# Side-chain replacements in an antibody Fv against a Bacillaceae riboflavin kinase

Target riboflavin kinase (possibly a single domain): MRENEYLNLPDLQFFLWCQKNYRINKGVFNTIDNWFYTNGVVSIIHRRIYILAFLEFVKREDADFKKRKYIRFGNGGLSKKLHQFMNEIMEQ

Starting Fv: VH: QVQLVQSGAEVKKPGSSVKVSCKASGGTGKLYIINWVRQAPGQGLEWMGGIIHFIGIANYAQKFQGRVTITADKSTSTAYMELSSLRSEDTAVYYCARQDLPIRVSNEDKYVWGQGTTVTVSS VL: QSVLTQPPSASGTPGQRVTISCSGSSSDFATYSVNWYQQLPGTAPKLLIYDNNKRPSGVPDRFSGSKSGTSASLAISGLQSEDEADYYCAAFPDTTIAIVFGGGIKLTVL

In silico complex, binder last:
């Protein structure tokens, strides 16, 4: 698959790509997707960009990511990590 | 205020490659797209591709697929566009253009252009 | 890739109102954000209107943008000789990373 083709995939295939690369299950993926939607990211391509940026942010902060069976969000869970992402990456 | 500064003009022979840089300054947001747009003499504006700076994912116009490579260096806030197998028809001014993706903000700073880089391809 | 159609040229006299159009080839255009750029001879494009109808600081209020259905418009009232330039529409799709440019329109002020 070419580097840029996954942003244009059908929804299921985009999820499967994220699952493979970030070790995320569907329930958590849907929760993140809905979180960005309810926070005003209604464009599909923009929401996918936000999801990828968030997953990459989590991956880069986790020194043990390669050892994980599943993605980890740390103390405070997914909600705290989402707010941290917004604060550090999107707030300026 | 965000500013984009591009590398200087280049003169190239057919068959060679050119790599143009685009350095961002003055901004604090980390999630944005850097687009590359060119304009041949007497012609219109033509989108070549764009990159999501934070994650390094690029998308290319079909016309340039296989000849253009767009990359980003997060540590220097710099994006690069490399165009290979140059032809005389690639003579143009090449612009980088930043598109910010903030959830809450929509203002003119979201759409900043570099000054342009003239690339001349001559035999 | 989507196509944006602009007439190749337009003209007007000083003081008149001119409307410049930009048409999308499909219903998808309705969800795109549209910017307008002014390009004076020998210069880089200048942002004139962003996100369909918003005017940057420093751009006179005689420039206005609108969008309806598959069409976007730039209106210039009180036309001045310095408004003689090329004008481009640019659409930002919401289904991919891209910018779709119109072919440009040369405005002549007589």
């Amino acid at each position: 698959m070419r580097e840029n083709e996954y942003l244009n995939l059908p929804d299921l295939q985009f999820f499967l790509w994220c699952q493979k690369n970030y070790r995320i299950n569907k329930g958590v993926f849907n929760t993140i997707d809905n979180w960005f939607y309810t926070n005003g990211v209604v464009s599909i391509i923009h929401r996918r960009i936000y999801i990828l940026a968030f997953l990459e942010f989590v991956k880069r902060e986790d020194a043990d990511f390669k050892k994980r069976k599943y993605i980890r969000f740390g103390n405070g869970g997914l909600s705290k990590k989402l707010h941290q992402f917004m604060n550090e990456i999107m707030e300026q | 205020q965000v500013q984009l500064v591009q590398s200087g003009a280049e003169v190239k022979k057919p068959g060679s490659s050119v790599k143009v840089s685009c350095k961002a300054s003055g901004g604090t947001g980390k999630l944005y797209i850097i687009n590359w747009v060119r304009q041949a003499p007497g012609q219109g504006l033509e989108w070549m591709g764009g990159i999501i700076h934070f994650i390094g994912i690029a998308n290319y116009a079909q016309k340039f697929q296989g000849r253009v490579t767009i990359t980003a260096d997060k540590s220097t806030s710099t994006a690069y566009m490399e165009l290979s197998s140059l032809r005389s028809e690639d003579t143009a001014v090449y612009y980088c253009a930043r598109q910010d993706l903030p959830i809450r903000v929509s203002n003119e700073d979201k759409y900043v252009w570099g000054q342009g880089t003239t690339v001349t391809v001559s035999s | 890739q989507s196509v944006l159609t602009q007439p190749p040229s337009a003209s007007g006299t000083p003081g008149q109102r001119v409307t410049i159009s930009c048409s999308g080839s499909s219903s998808d255009f309705a969800t795109y954000s549209v910017n307008w750029y002014q390009q004076l001879p020998g210069t880089a494009p200048k942002l004139l209107i962003y996100d369909n109808n918003k005017r940057p600081s420093g751009v006179p209020d005689r420039f206005s943008g609108s969008k309806s259905g598959t069409s976007a418009s730039l209106a210039i009232s009180g036309l001045q000789s310095e408004d003689e330039a090329d004008y481009y529409c640019a659409a930002f799709p919401d289904t991919t990373i891209a910018i779709v440019f119109g072919g440009g329109i040369k405005l002549t002020v007589l």

The site centred on the target's helical residues Ile49, Tyr50, Leu52 and Ala53, with Tyr6, Leu7, Ile89, Met90 and the loop residue Ser43 also taking part. Numbering ran sequentially along each chain, without an antibody scheme. All structures and outcomes were computational predictions, assessed at the interface, and none was measured.

## Step 1

The first replacement was heavy Ile55 to Leu in CDR-H2, where isoleucine lay against target Leu52, Ala53 and Glu56. It was predicted to strengthen binding and gave the new working design. Leucine kept those partners, perhaps fitting the helix better by branching farther from the backbone. Elsewhere, heavy Lys30 gained a salt bridge to target Glu88, while heavy Phe54 lost target Phe57 and Arg60.

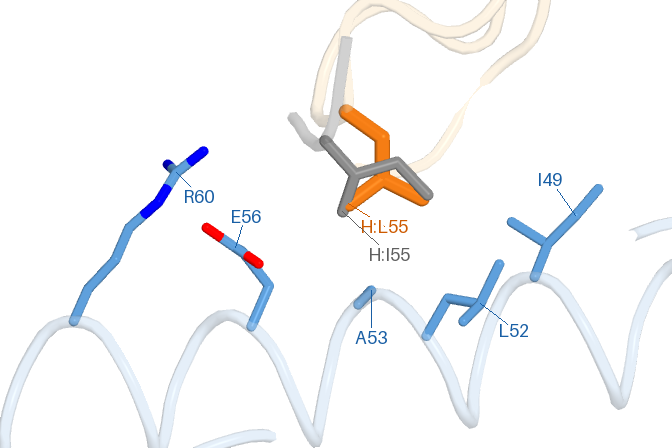
Heavy Ile55 (gray) to Leu (orange), with target Leu52, Ala53 and Glu56 in blue. Here and below, any dashes link polar atoms that lie close in one sampled model; the text follows the consensus of the predictions, so the two can differ.

## Step 2

Heavy Ala58 to Leu was paired with heavy Leu101 to Ile. The alanine's backbone hydrogen-bonded to target Asn4; the CDR-H3 leucine touched target His46, Ile49 and Tyr50. The pair was expected to reduce affinity and was dropped. Both positions kept their contacts, but light Asp94 lost a backbone bond to target Ile44 and light Ile97 left target Ile49, suggesting a shifted fit.

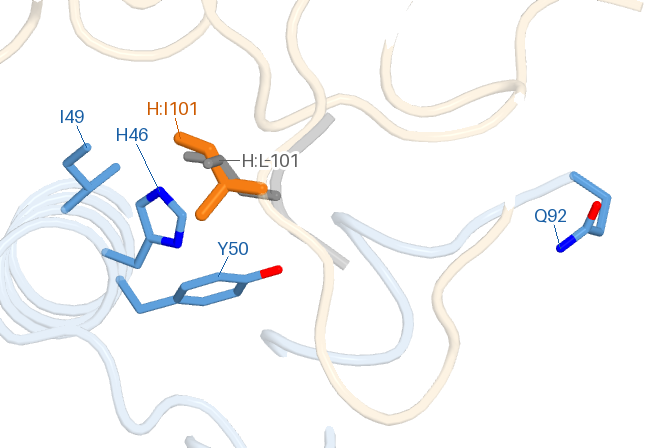
Heavy Leu101 to Ile, beside target His46, Ile49 and Tyr50.

## Step 3

Heavy Ile57 to Glu came with light Asp94 to Leu. The isoleucine rested on target Asn4 and Tyr6; the CDR-L3 aspartate touched target Ser43 and bonded backbone to backbone with Ile44 and Ile45. This variant, expected to be a weaker binder, was set aside. Glutamate added a hydrogen bond to target Tyr6, while the Ile44 bond disappeared. Partly burying a charge may have cost more than the new bond returned.

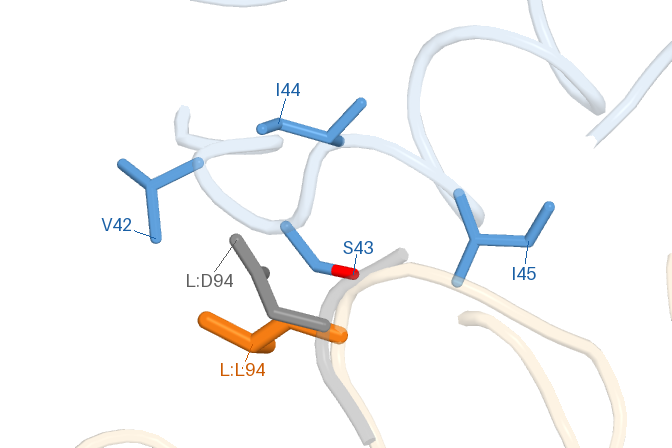
Light Asp94 to Leu, with target Ser43, Ile44 and Ile45.

## Step 4

Heavy Gln99 to Tyr and heavy Leu101 to Asn changed a residue that grazed target His46 and one that covered His46, Ile49 and Tyr50. They were predicted to weaken binding greatly and were discarded. Neither new residue could be placed reliably, so contacts offered no explanation. Lost hydrophobic packing and crowding by tyrosine were both plausible.

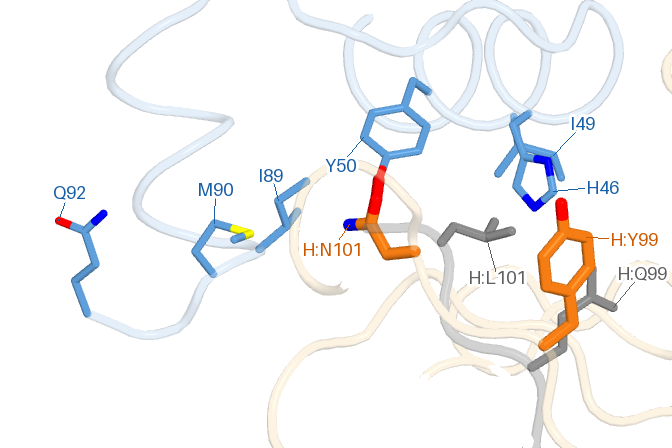
Heavy Gln99 to Tyr and Leu101 to Asn, near target His46, Ile49 and Tyr50.

## Step 5

Next came heavy Ile52 to Val and heavy Arg104 to Lys. The isoleucine contacted target Ile49, and the arginine brushed target Asn39. Together they were expected to enhance affinity, and both entered the working design. Valine still met Ile49, and lysine only skimmed target Asn39 and Gln92, leaving the gain unexplained.

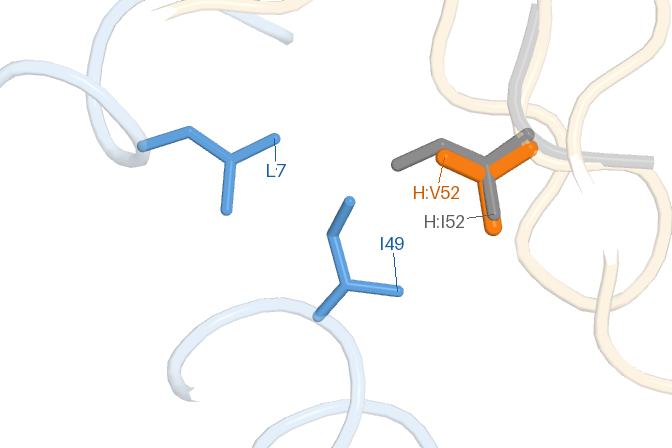
Heavy Ile52 to Val, with target Leu7 and Ile49.

## Step 6

Heavy Leu55 to Ile was combined with light Asp94 to Glu. The leucine sat on target Leu52, Ala53 and Glu56; the aspartate engaged target Ser43 and Ile45. Binding was predicted to weaken, and neither was kept. Both positions retained their partners, and heavy Phe54 regained target Phe57 and Arg60. The result agreed with step 1's preference for leucine, though glutamate may have contributed.

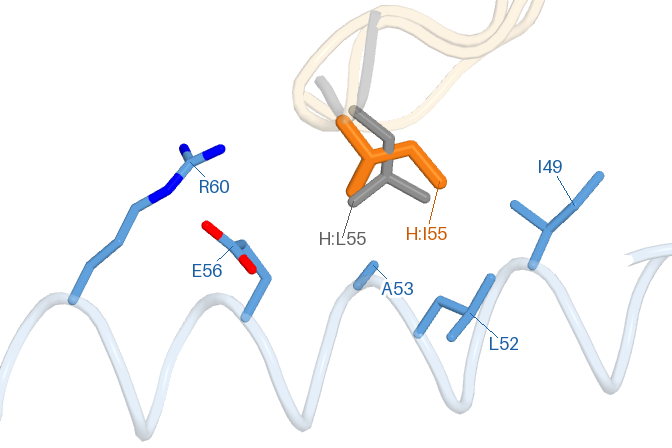
Heavy Leu55 to Ile, against target Leu52, Ala53 and Glu56.

## Step 7

Heavy Val52 to Leu and heavy Ile57 to Asn altered the CDR-H2 residues facing target Ile49 and target Asn4 and Tyr6, respectively. The variant was expected to be a much weaker binder and was dropped. Leucine still touched Ile49, and asparagine hydrogen-bonded to Tyr6, but light Asp94 lost its bond to target Ser43. As in step 3, a polar group may have substituted poorly for hydrophobic packing, although neither step isolated it.

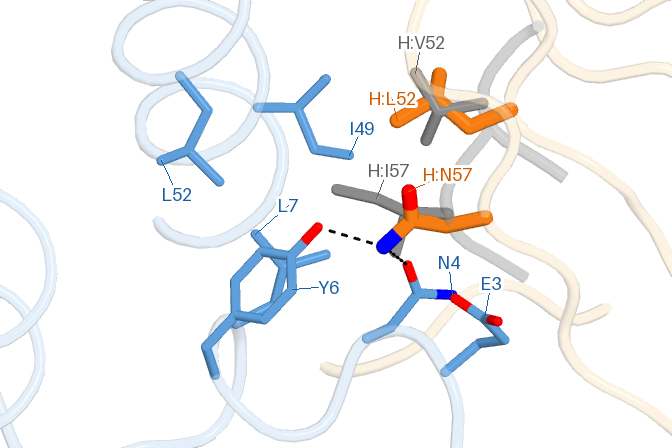
Heavy Val52 to Leu and Ile57 to Asn, with target Asn4, Tyr6 and Ile49.

## Step 8

Heavy Val52 to Ile accompanied light Ile97 to Met; both old residues touched target Ile49. Predicted affinity was about unchanged, and the working design stood. Heavy Ile52 kept that contact, while methionine moved to target Ile45, possibly trading one hydrophobic partner for a similar one.

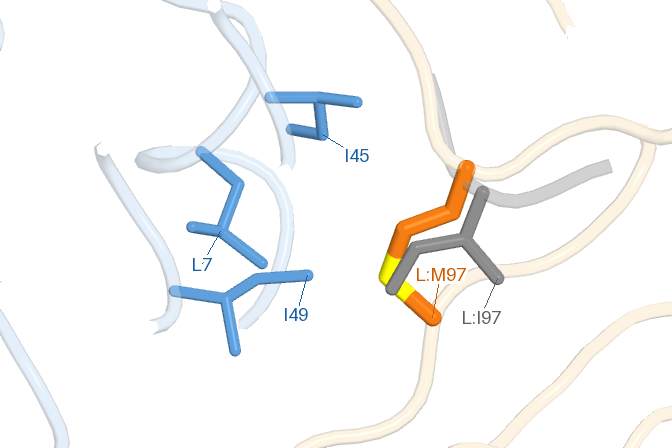
Light Ile97 to Met, near target Leu7, Ile45 and Ile49.

## Step 9

The replacements were heavy Ile57 to Val, over target Asn4 and Tyr6, and heavy Lys104 to Arg, just within reach of target Asn39 and Gln92. The variant was expected to bind about equally well and was not adopted. Valine added target Leu7, and arginine settled on target Met90. A smaller hydrophobic residue at heavy 57 seemed tolerable.

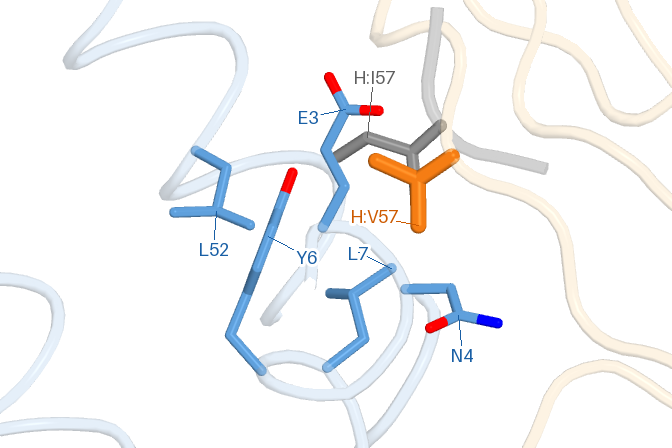
Heavy Ile57 to Val, with target Asn4, Tyr6 and Leu7.

## Step 10

Heavy Ser106 to His changed a CDR-H3 residue with no lasting target contact. Predicted binding stayed level, so serine remained. Histidine found no stable partner either, probably explaining the indifference.

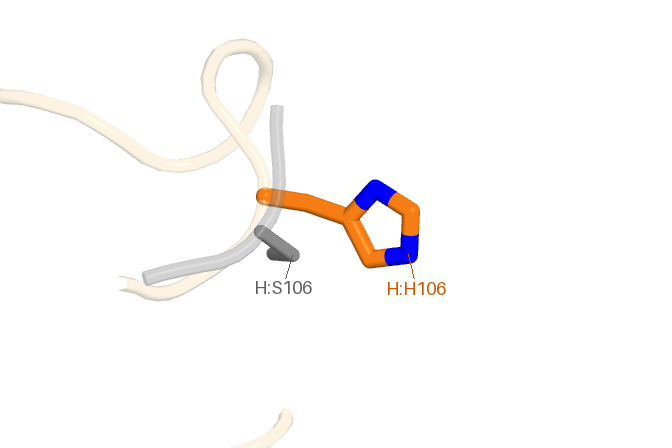
Heavy Ser106 to His, with no target residue close enough to draw.

## Step 11

Light Pro93 to Ala altered a CDR-L3 residue that only grazed target Ile45. It was expected to reduce affinity and was rejected. Alanine made the same faint contact. Proline's ring may have steadied the backbone with which neighbouring light Asp94 bonded to the target.

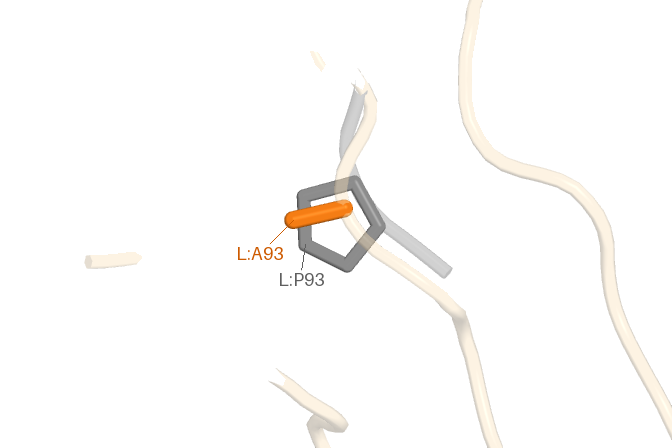
Light Pro93 to Ala, with no target residue near enough to show.

## Step 12

Heavy Leu101 to Tyr enlarged a side chain lying against target His46 and Tyr50. It was predicted to weaken binding sharply, and leucine stayed. Tyrosine kept both partners, adding target Ile49 and a backbone hydrogen bond to Tyr50. The contacts did not explain the loss; the ring was perhaps too bulky, or its hydroxyl costly to bury.

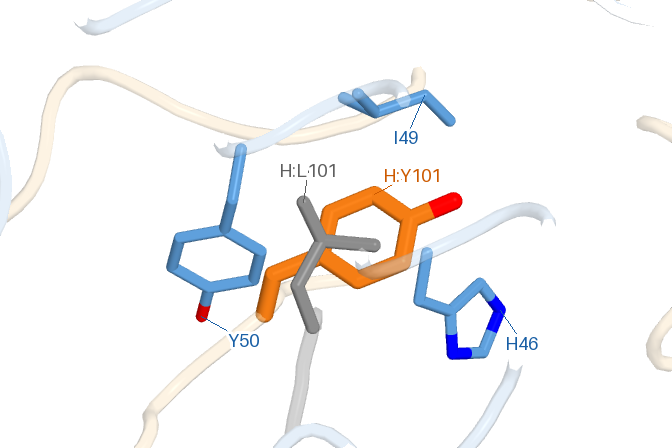
Heavy Leu101 to Tyr, beside target His46, Ile49 and Tyr50.

## Step 13

Heavy Phe54 to Val was tried with heavy Gln99 to Asn. The ring spanned target Ala53 and Ile89, while glutamine brushed target His46. The variant was expected to be a weaker binder and was not kept. Asparagine still brushed His46, but valine held no consistent contact, making its shorter reach the likelier cause.

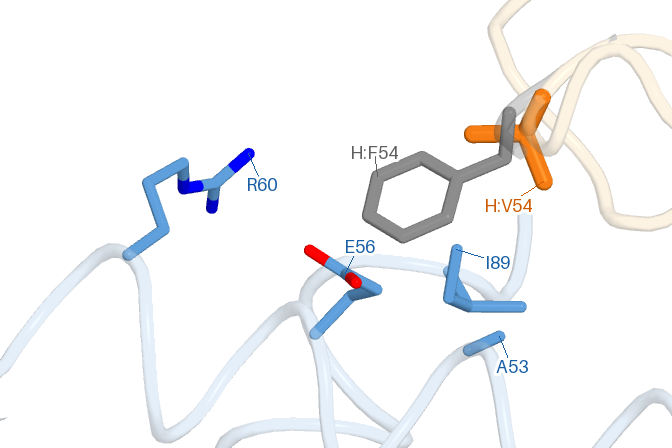
Heavy Phe54 to Val, with target Ala53, Glu56, Arg60 and Ile89.

## Step 14

Heavy Pro102 to Gly and heavy Asn107 to Pro both fell in CDR-H3. The old proline touched target His46 and bonded through its backbone to Tyr50; the asparagine had no regular partner. The pair was predicted to strengthen binding and joined the working design. Glycine only skimmed target Tyr50 and Met90, the new proline made no lasting contact, and heavy Ile103 left Tyr50. Contacts did not explain the gain; redistributed loop flexibility might have.

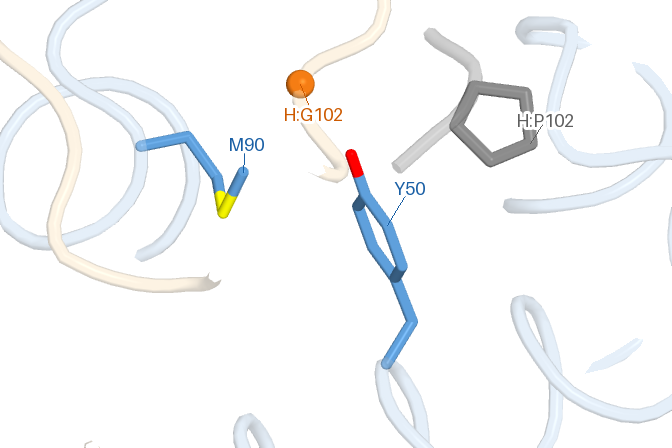
Heavy Pro102 to Gly near target Tyr50 and Met90, with the old binder overlaid on the new pose.

## Step 15

Heavy Leu31 to Arg was paired with heavy Leu55 to Phe. The former, in CDR-H1, nestled among target Ile49, Tyr50, Ala53 and Met90; the latter met target Leu52, Ala53 and Glu56. They were expected to reduce affinity greatly and were discarded. Arginine merely grazed target Ile89, phenylalanine lost Glu56, and heavy Lys30 and Phe54 lost target Ile89 and Ala53, respectively. A charge probably suited this hydrophobic patch poorly, though the added ring may also have interfered.

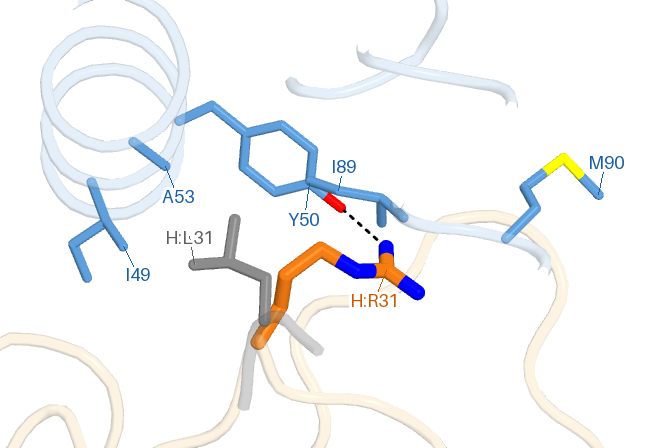
Heavy Leu31 to Arg, with target Ile49, Tyr50, Ala53, Ile89 and Met90.

## The resulting design and the target's preferences

The best design came from step 14: VH: QVQLVQSGAEVKKPGSSVKVSCKASGGTGKLYIINWVRQAPGQGLEWMGGIVHFLGIANYAQKFQGRVTITADKSTSTAYMELSSLRSEDTAVYYCARQDLGIKVSPEDKYVWGQGTTVTVSS VL: QSVLTQPPSASGTPGQRVTISCSGSSSDFATYSVNWYQQLPGTAPKLLIYDNNKRPSGVPDRFSGSKSGTSASLAISGLQSEDEADYYCAAFPDTTIAIVFGGGIKLTVL

It carried heavy Ile52 to Val, Ile55 to Leu, Pro102 to Gly, Arg104 to Lys and Asn107 to Pro. Its interface was confidently modelled, and it was expected to be a much stronger binder than the start.

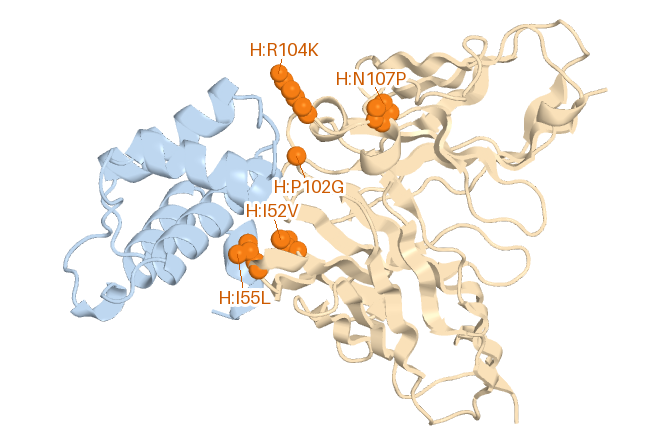
The final complex, with the target pale blue, the binder pale orange and the replaced side chains as orange spheres.

The predictions favored well-fitted hydrophobic side chains over the target's Ile49 to Ala53 stretch: leucines at heavy 31, 55 and 101, phenylalanine at heavy 54, and valine or isoleucine at heavy 52. Toward the edges, they favored isoleucine or valine at heavy 57 against target Tyr6, and light Pro93 and Asp94 along target Ser43 to Ile45. Heavy Gly102 and Pro107 were favored as a pair.

They disfavored tyrosine at heavy 101 and alanine at light 93. With less certainty, because the replacements came in pairs, they also argued against polar or charged residues at heavy 31, 57 and 101, and against a short side chain at heavy 54.